Mutating a minibinder against a helix-turn-helix regulator

The target is a helix-turn-helix transcriptional regulator from Pseudomonadota, possibly a single domain of it.

Target sequence: MTTTHFDQLQIAERWGLSPKTLERWRVIGTGPKYIRLPGKVIYRLCDIEAYENECLVSSTAEFRKHTKPSDQPVTTGQS

Starting binder: SPSPADRAELRRLYRALAEFEREMIANAGQITIRMAVKLFAIAQIFEFMRQGGGPREAIEMMREVLSEEQFRDVMDRFRRQ

Here is the predicted structure of the unmutated complex.
Amino acid sequence: MTTTHFDQLQIAERWGLSPKTLERWRVIGTGPKYIRLPGKVIYRLCDIEAYENECLVSSTAEFRKHTKPSDQPVTTGQS
Amino acid sequence: SPSPADRAELRRLYRALAEFEREMIANAGQITIRMAVKLFAIAQIFEFMRQGGGPREAIEMMREVLSEEQFRDVMDRFRRQ
Repeated sequence: MTTTHFDQLQIAERWGLSPKTLERWRVIGTGPKYIRLPGKVIYRLCDIEAYENECLVSSTAEFRKHTKPSDQPVTTGQS
Repeated sequence: SPSPADRAELRRLYRALAEFEREMIANAGQITIRMAVKLFAIAQIFEFMRQGGGPREAIEMMREVLSEEQFRDVMDRFRRQ
């Protein structure tokens, strides 16, 4: 059977990030959804994959703007 | 509030990280899922610096997000400015 749950170290290795980055994300309220158990945190594969897809889609959402960018930059950067 | 020296240090860090990120993307050929997650993590460091966060914490965040080799590359760029 395929593994469907991971601990923090496994996700850190998956993404090549320090486990401290995952801890920071949980404090800030960003990153993949997680399950808090007594003394540990567990990640479901489906929630990890959803977060990965969200990261990929971010650049696609930028492309969906209707109007072409003007020749001059705007206040909040390129649009 | 950050001192003038801290603000100057933050600008140099920002530039170094941005140069590193641009080259990483250019050298990749295509963006994998693993790379996309790392770019998202780097974006959080940029936001921290834009909001006036301390340069020491920004460096620590870089150490947490980047591989040892990548971190050394960014710090080399920072020192050369």

All structures and binding effects here are predicted by computation rather than measured in a laboratory.

1. Problem: Would mutating the binder's isoleucine 33 to proline disrupt binding? Solution: No, it is predicted to enhance binding, and this candidate becomes the running best. Both residues rest against the target's Glu52, but the pose shifts: binder Val37 gains target Tyr51, while binder Glu57 and Met61 lose target Arg24. Proline's rigid ring may suit this early position in helix 2, though the contacts alone do not explain the gain.

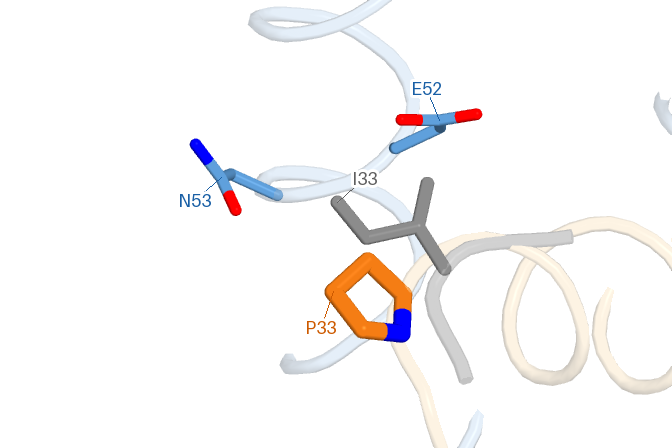
Isoleucine 33 to proline near target Glu52 and Asn53, with the old binder laid onto the new pose, the old side chain gray, the new one orange and target residues blue. Dashes in these pictures mark polar contacts in a single prediction; the description keeps to bonds found in a majority of the models.

2. Problem: Is binding enhanced by arginine 7 to glutamine? Solution: No, predicted binding is essentially unaltered, and the running best stands. In helix 1, Arg7 only grazes the target's Val74 and glutamine finds no lasting partner, so little seems at stake.

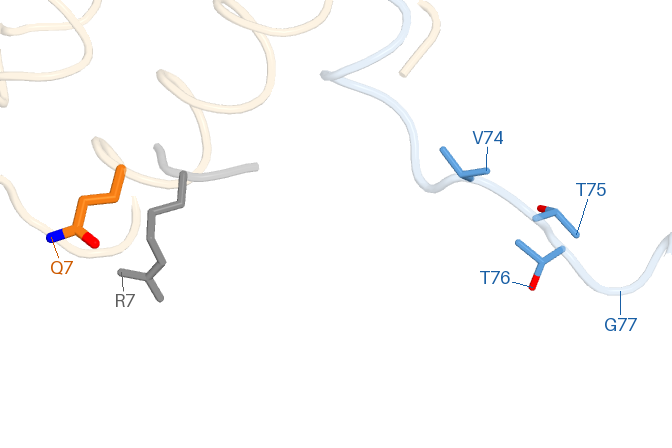
Arginine 7 to glutamine near target Val74, Thr75, Thr76 and Gly77.

3. Problem: Report the expected outcome of valine 37 to isoleucine relative to the running best. Solution: Binding is likely impaired, so valine stays. From helix 2, Val37 nestles among the target's Trp15, Trp25, Tyr51, Glu52 and Cys55. Isoleucine keeps all but Trp25, suggesting that one extra carbon spoils a close fit in this largely aromatic pocket.

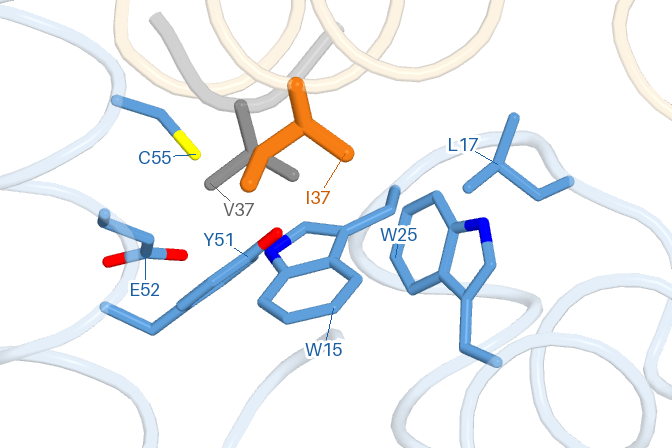
Valine 37 to isoleucine among target Trp15, Trp25, Tyr51, Glu52 and Cys55.

4. Problem: Does glutamate 21 to arginine make a stronger binder? Solution: Yes, stronger in the prediction, and the mutation is carried forward. Glu21, in helix 1, touches the target's Phe63 and hydrogen-bonds to its His66, whereas arginine holds no stable contact. The benefit may come from an accompanying shift in pose: binder Ile31 reaches target Ser59, binder Phe40 meets target Trp25, and binder Arg34 hydrogen-bonds to the backbone of target Arg14.

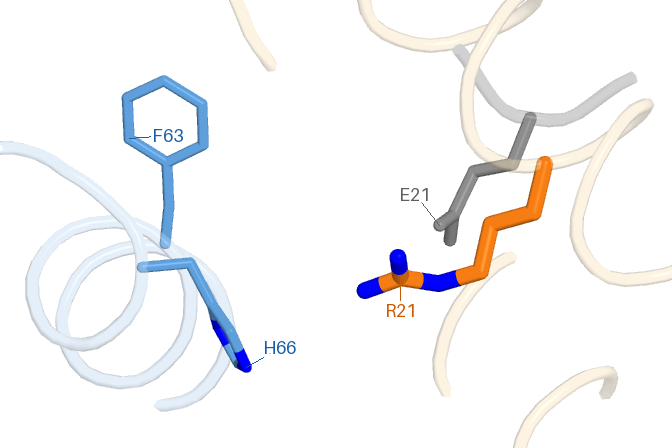
Glutamate 21 to arginine beside target Phe63 and His66.

5. Problem: May I ask whether alanine 36 to valine is bad news for binding? Solution: Yes, the prediction is very bad news, and alanine stays. Both residues face the target's Cys55 and Leu56 from helix 2. With valine, however, binder Ile31 loses target Leu56 and Ser59, and binder Phe40 loses target Trp25. The branched side chain probably props apart closely fitting helices.

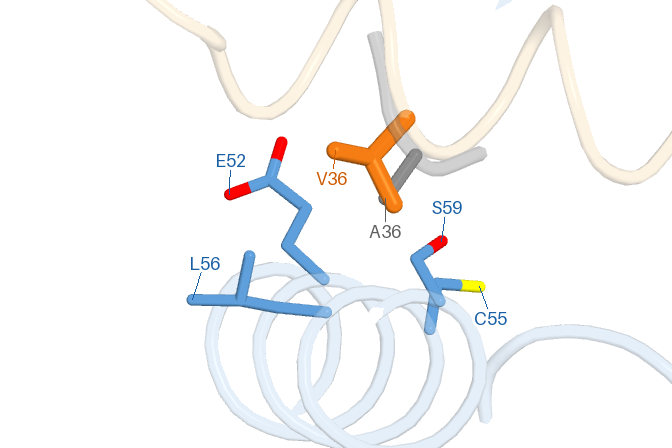
Alanine 36 to valine near target Cys55, Leu56 and Ser59.

6. Problem: Would arginine 34 to tyrosine disrupt binding? Solution: Yes, modelled binding suffers, so arginine is retained. Arg34, in helix 2, lies against the target's Arg14 and Trp15 and donates a hydrogen bond to the Arg14 backbone. Tyrosine merely brushes these residues and Glu52; its stiff ring apparently cannot replace a long, flexible donor.

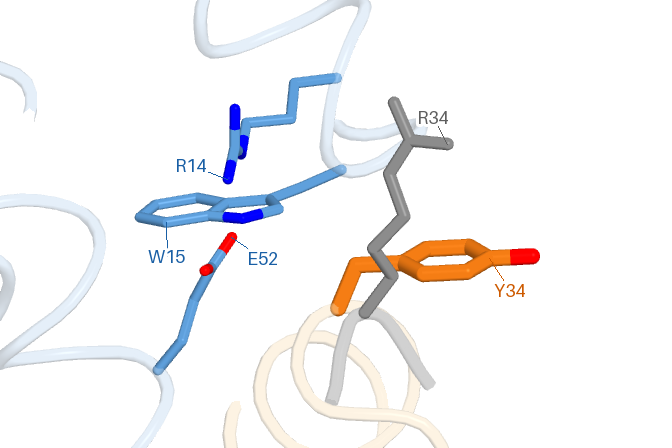
Arginine 34 to tyrosine near target Arg14, Trp15 and Glu52, with the old binder laid onto the new pose.

7. Problem: Is binding enhanced by alanine 41 to isoleucine? Solution: No, it is predicted to be greatly diminished, and the mutation is dropped. Like alanine, isoleucine meets the target's Trp25 from helix 2, but the binder's Val37 and Phe40 lose that tryptophan, and Val37 also loses target Glu52. The added bulk seems to hold its neighbours away.

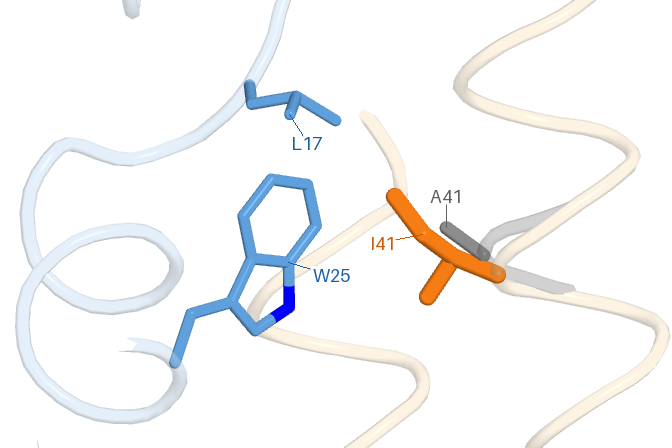
Alanine 41 to isoleucine near target Leu17 and Trp25, with the old binder laid onto the new pose.

8. Problem: Report the expected outcome of isoleucine 25 to serine. Solution: Binding is likely comparable, leaving the running best unchanged. Both residues touch the target's Phe63 from helix 1. Since small, polar serine serves about as well, hydrophobic bulk appears unimportant here.

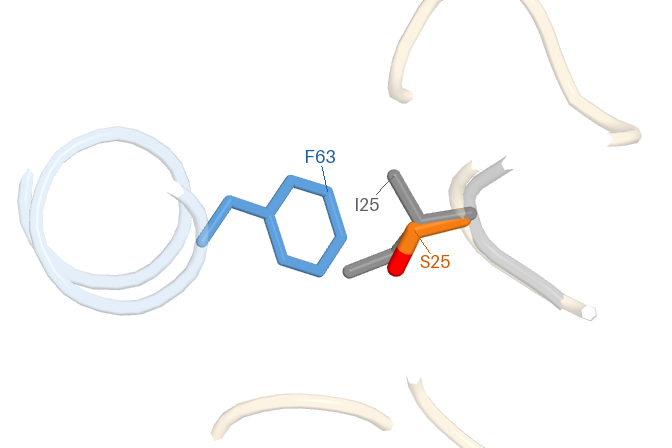
Isoleucine 25 to serine beside target Phe63, with the old binder laid onto the new pose.

9. Problem: Does alanine 41 to valine make a stronger binder? Solution: No, it is computed to be much weaker, and alanine stays. Valine still touches the target's Trp25, but the binder's Val37 and Phe40 lose the same contacts as with isoleucine. Even a modest enlargement appears too much.

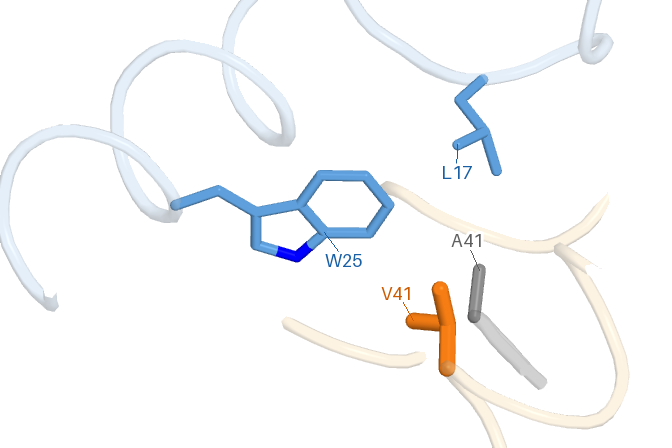
Alanine 41 to valine near target Leu17 and Trp25.

10. Problem: Might isoleucine 25 to valine be bad news for binding? Solution: No, the prediction is neither good nor bad, and isoleucine remains. Valine gives up the contact with the target's Phe63 at no evident cost, which supports the view that position 25 contributes little.

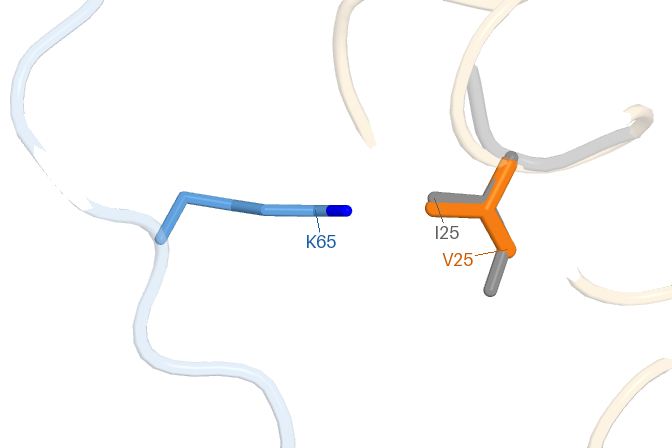
Isoleucine 25 to valine near target Lys65, with the old binder laid onto the new pose.

11. Problem: Would alanine 36 to phenylalanine disrupt binding? Solution: Yes, severely in the prediction, so it is discarded. Alanine fits against the target's Cys55 and Leu56, but this candidate cannot be placed reliably, so its contacts are unknown. Lack of room for the ring would agree with the valine result at this position.

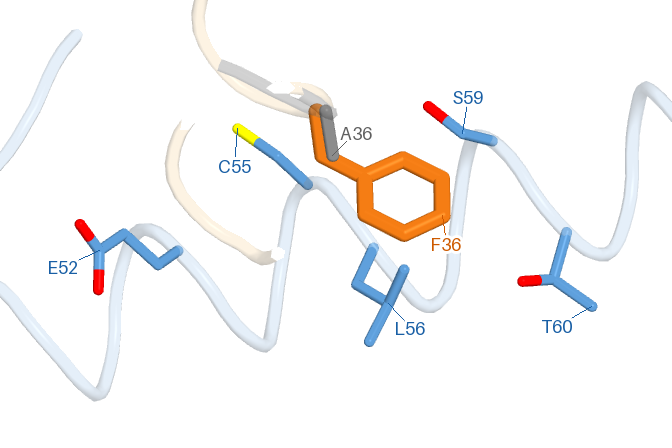
Alanine 36 to phenylalanine near target Cys55, Leu56 and Ser59, with the candidate laid onto the earlier design's pose.

12. Problem: Is binding enhanced by lysine 38 to valine? Solution: No, predicted binding is sharply diminished, and lysine stays. Lys38 reaches from helix 2 to hydrogen-bond with the backbone of the target's loop residue Gly16. Valine has no side-chain donor and only skims target Trp15 and Leu17. The binder's Arg34 also loses its bond to target Arg14, and its Phe40 leaves target Trp25, suggesting that lysine steadies the surrounding interface.

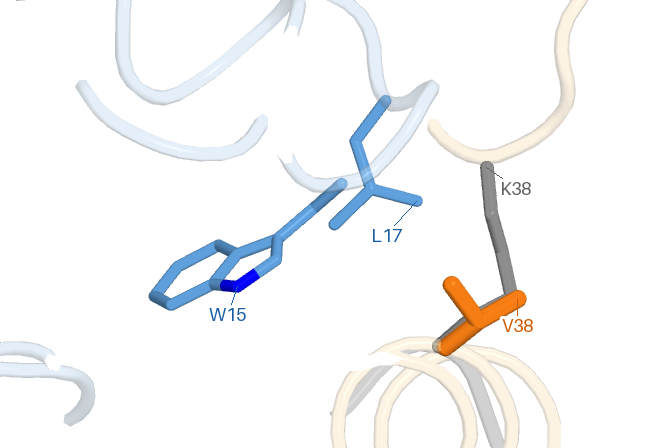
Lysine 38 to valine near target Trp15 and Leu17, with the old binder laid onto the new pose.

13. Problem: Report the expected outcome of methionine 62 to isoleucine. Solution: Binding is likely much improved, and this candidate becomes the running best. Neither residue makes a persistent target contact from helix 3, so the contacts offer no explanation. Isoleucine might pack better within the binder, but that is conjecture.

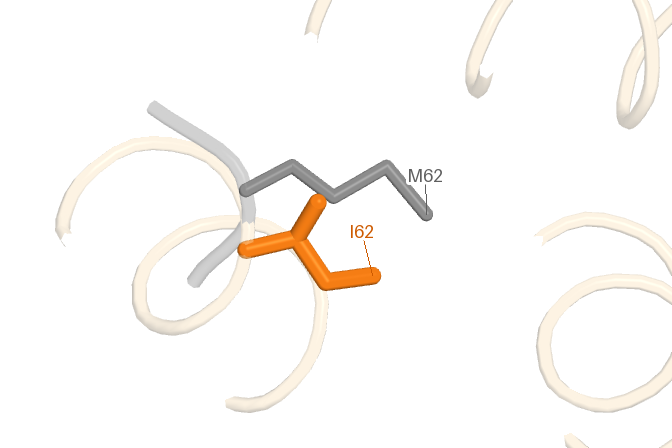
Methionine 62 to isoleucine, with no target residue close enough to draw.

14. Problem: Does aspartate 6 to glutamate make a stronger binder? Solution: No, it is expected to bind about as well, and aspartate remains. The mutation preserves the negative charge at a helix 1 position where neither residue engages the target.

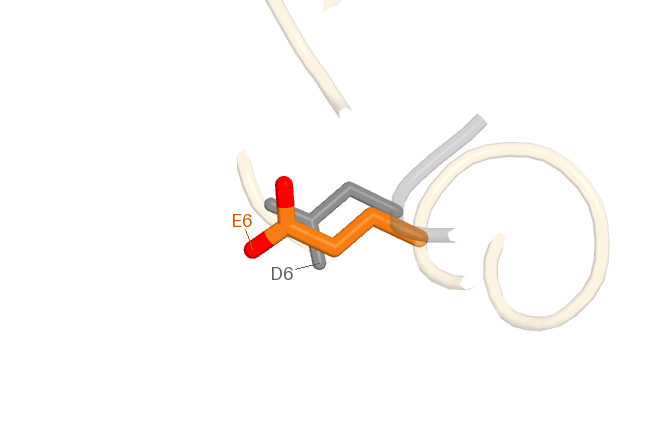
Aspartate 6 to glutamate, with no target residue close enough to draw.

15. Problem: If you don't mind, is alanine 41 to methionine bad news for binding? Solution: Yes, very bad news in the model, so it is dropped. Methionine keeps touching the target's Trp25, but binder Val37 loses it, and binder Ile31 loses target Ser59 and Phe63. A flexible, unbranched chain fares poorly too, pointing to size as the likely trouble.

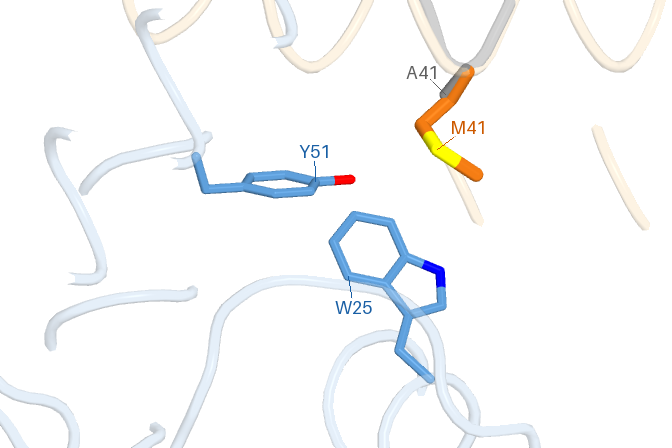
Alanine 41 to methionine near target Trp25 and Tyr51, with the old binder laid onto the new pose.

16. Problem: Would glutamate 23 to aspartate disrupt binding? Solution: No, predicted binding looks undisturbed, and the running best stands. Neither acid has a regular partner on the target, so shortening this helix 1 side chain presumably matters little.

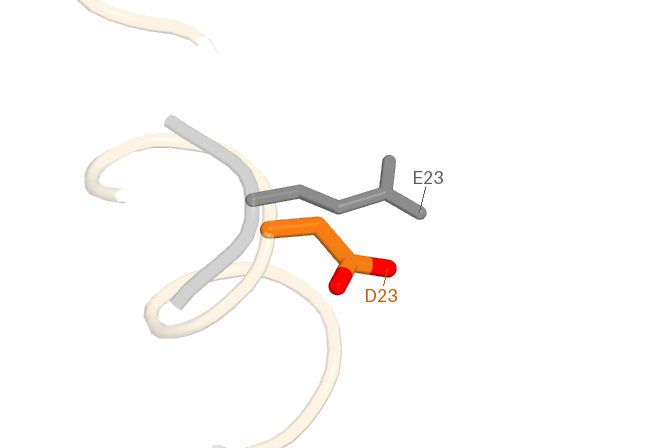
Glutamate 23 to aspartate, with no target residue close enough to draw.

17. Problem: Is binding enhanced by glutamine 51 to glycine? Solution: No, it is computed to be essentially unaltered, and glutamine stays. Glycine can loosen a helix, but this helix 2 position has no sustained target contact before or after and appears tolerant.

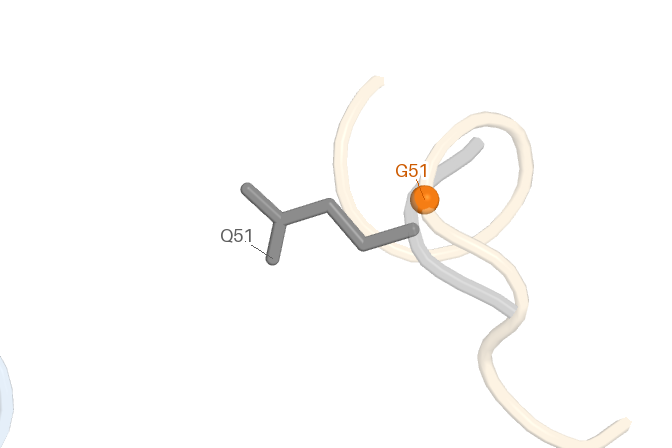
Glutamine 51 to glycine, with no target residue close enough to draw.

18. Problem: Report the expected outcome of alanine 36 to tryptophan. Solution: Binding is likely much impaired, and alanine stays. Tryptophan keeps the target's Cys55 and Leu56 and adds its Ser59 and Phe63. Despite these and other new contacts, binder Val37 loses target Tyr51 and Cys55, and binder Ile31 loses target Ser59. The large ring probably gains its reach by unseating its neighbours.

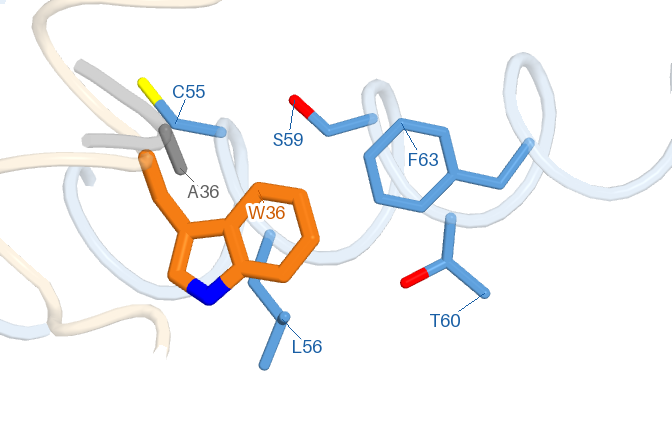
Alanine 36 to tryptophan against target Cys55, Leu56, Ser59 and Phe63.

The best design overall combines isoleucine 33 to proline, glutamate 21 to arginine and methionine 62 to isoleucine. It is predicted to bind far better than the starting binder, with a confidently modelled interface.

Final binder: SPSPADRAELRRLYRALAEFRREMIANAGQITPRMAVKLFAIAQIFEFMRQGGGPREAIEMIREVLSEEQFRDVMDRFRRQ

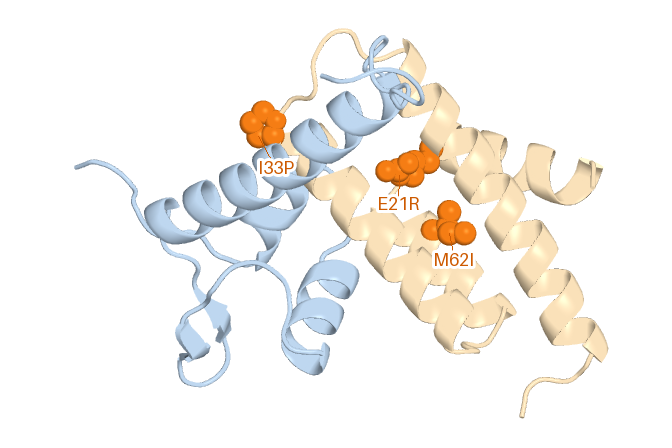
The whole final complex, with the target pale blue, the binder pale orange and side chains that differ from the start as orange spheres.

For this target, the predictions favor a close fit along binder helix 2. Val37 fills the pocket lined by target Trp15, Trp25, Tyr51 and Cys55, with binder Phe40 alongside. Small alanines suit position 36, against target Cys55 and Leu56, and position 41, against target Trp25. Long, positively charged donors, Arg34 and Lys38, reach the target backbone at Glu13, Arg14 and Gly16. Proline is preferred to isoleucine at 33, against target Glu52 and Leu56.

In helix 3, binder Glu57 and Glu64 form salt bridges with target Arg24, though neither is tested by mutation. Arg21 and Ile62 are favored without steady target contacts, while binder positions 6, 7, 23, 25 and 51 tolerate the substitutions tried. Above all, the predictions argue against adding bulk at 36, 37 or 41, or giving up the backbone hydrogen bonds from 34 and 38.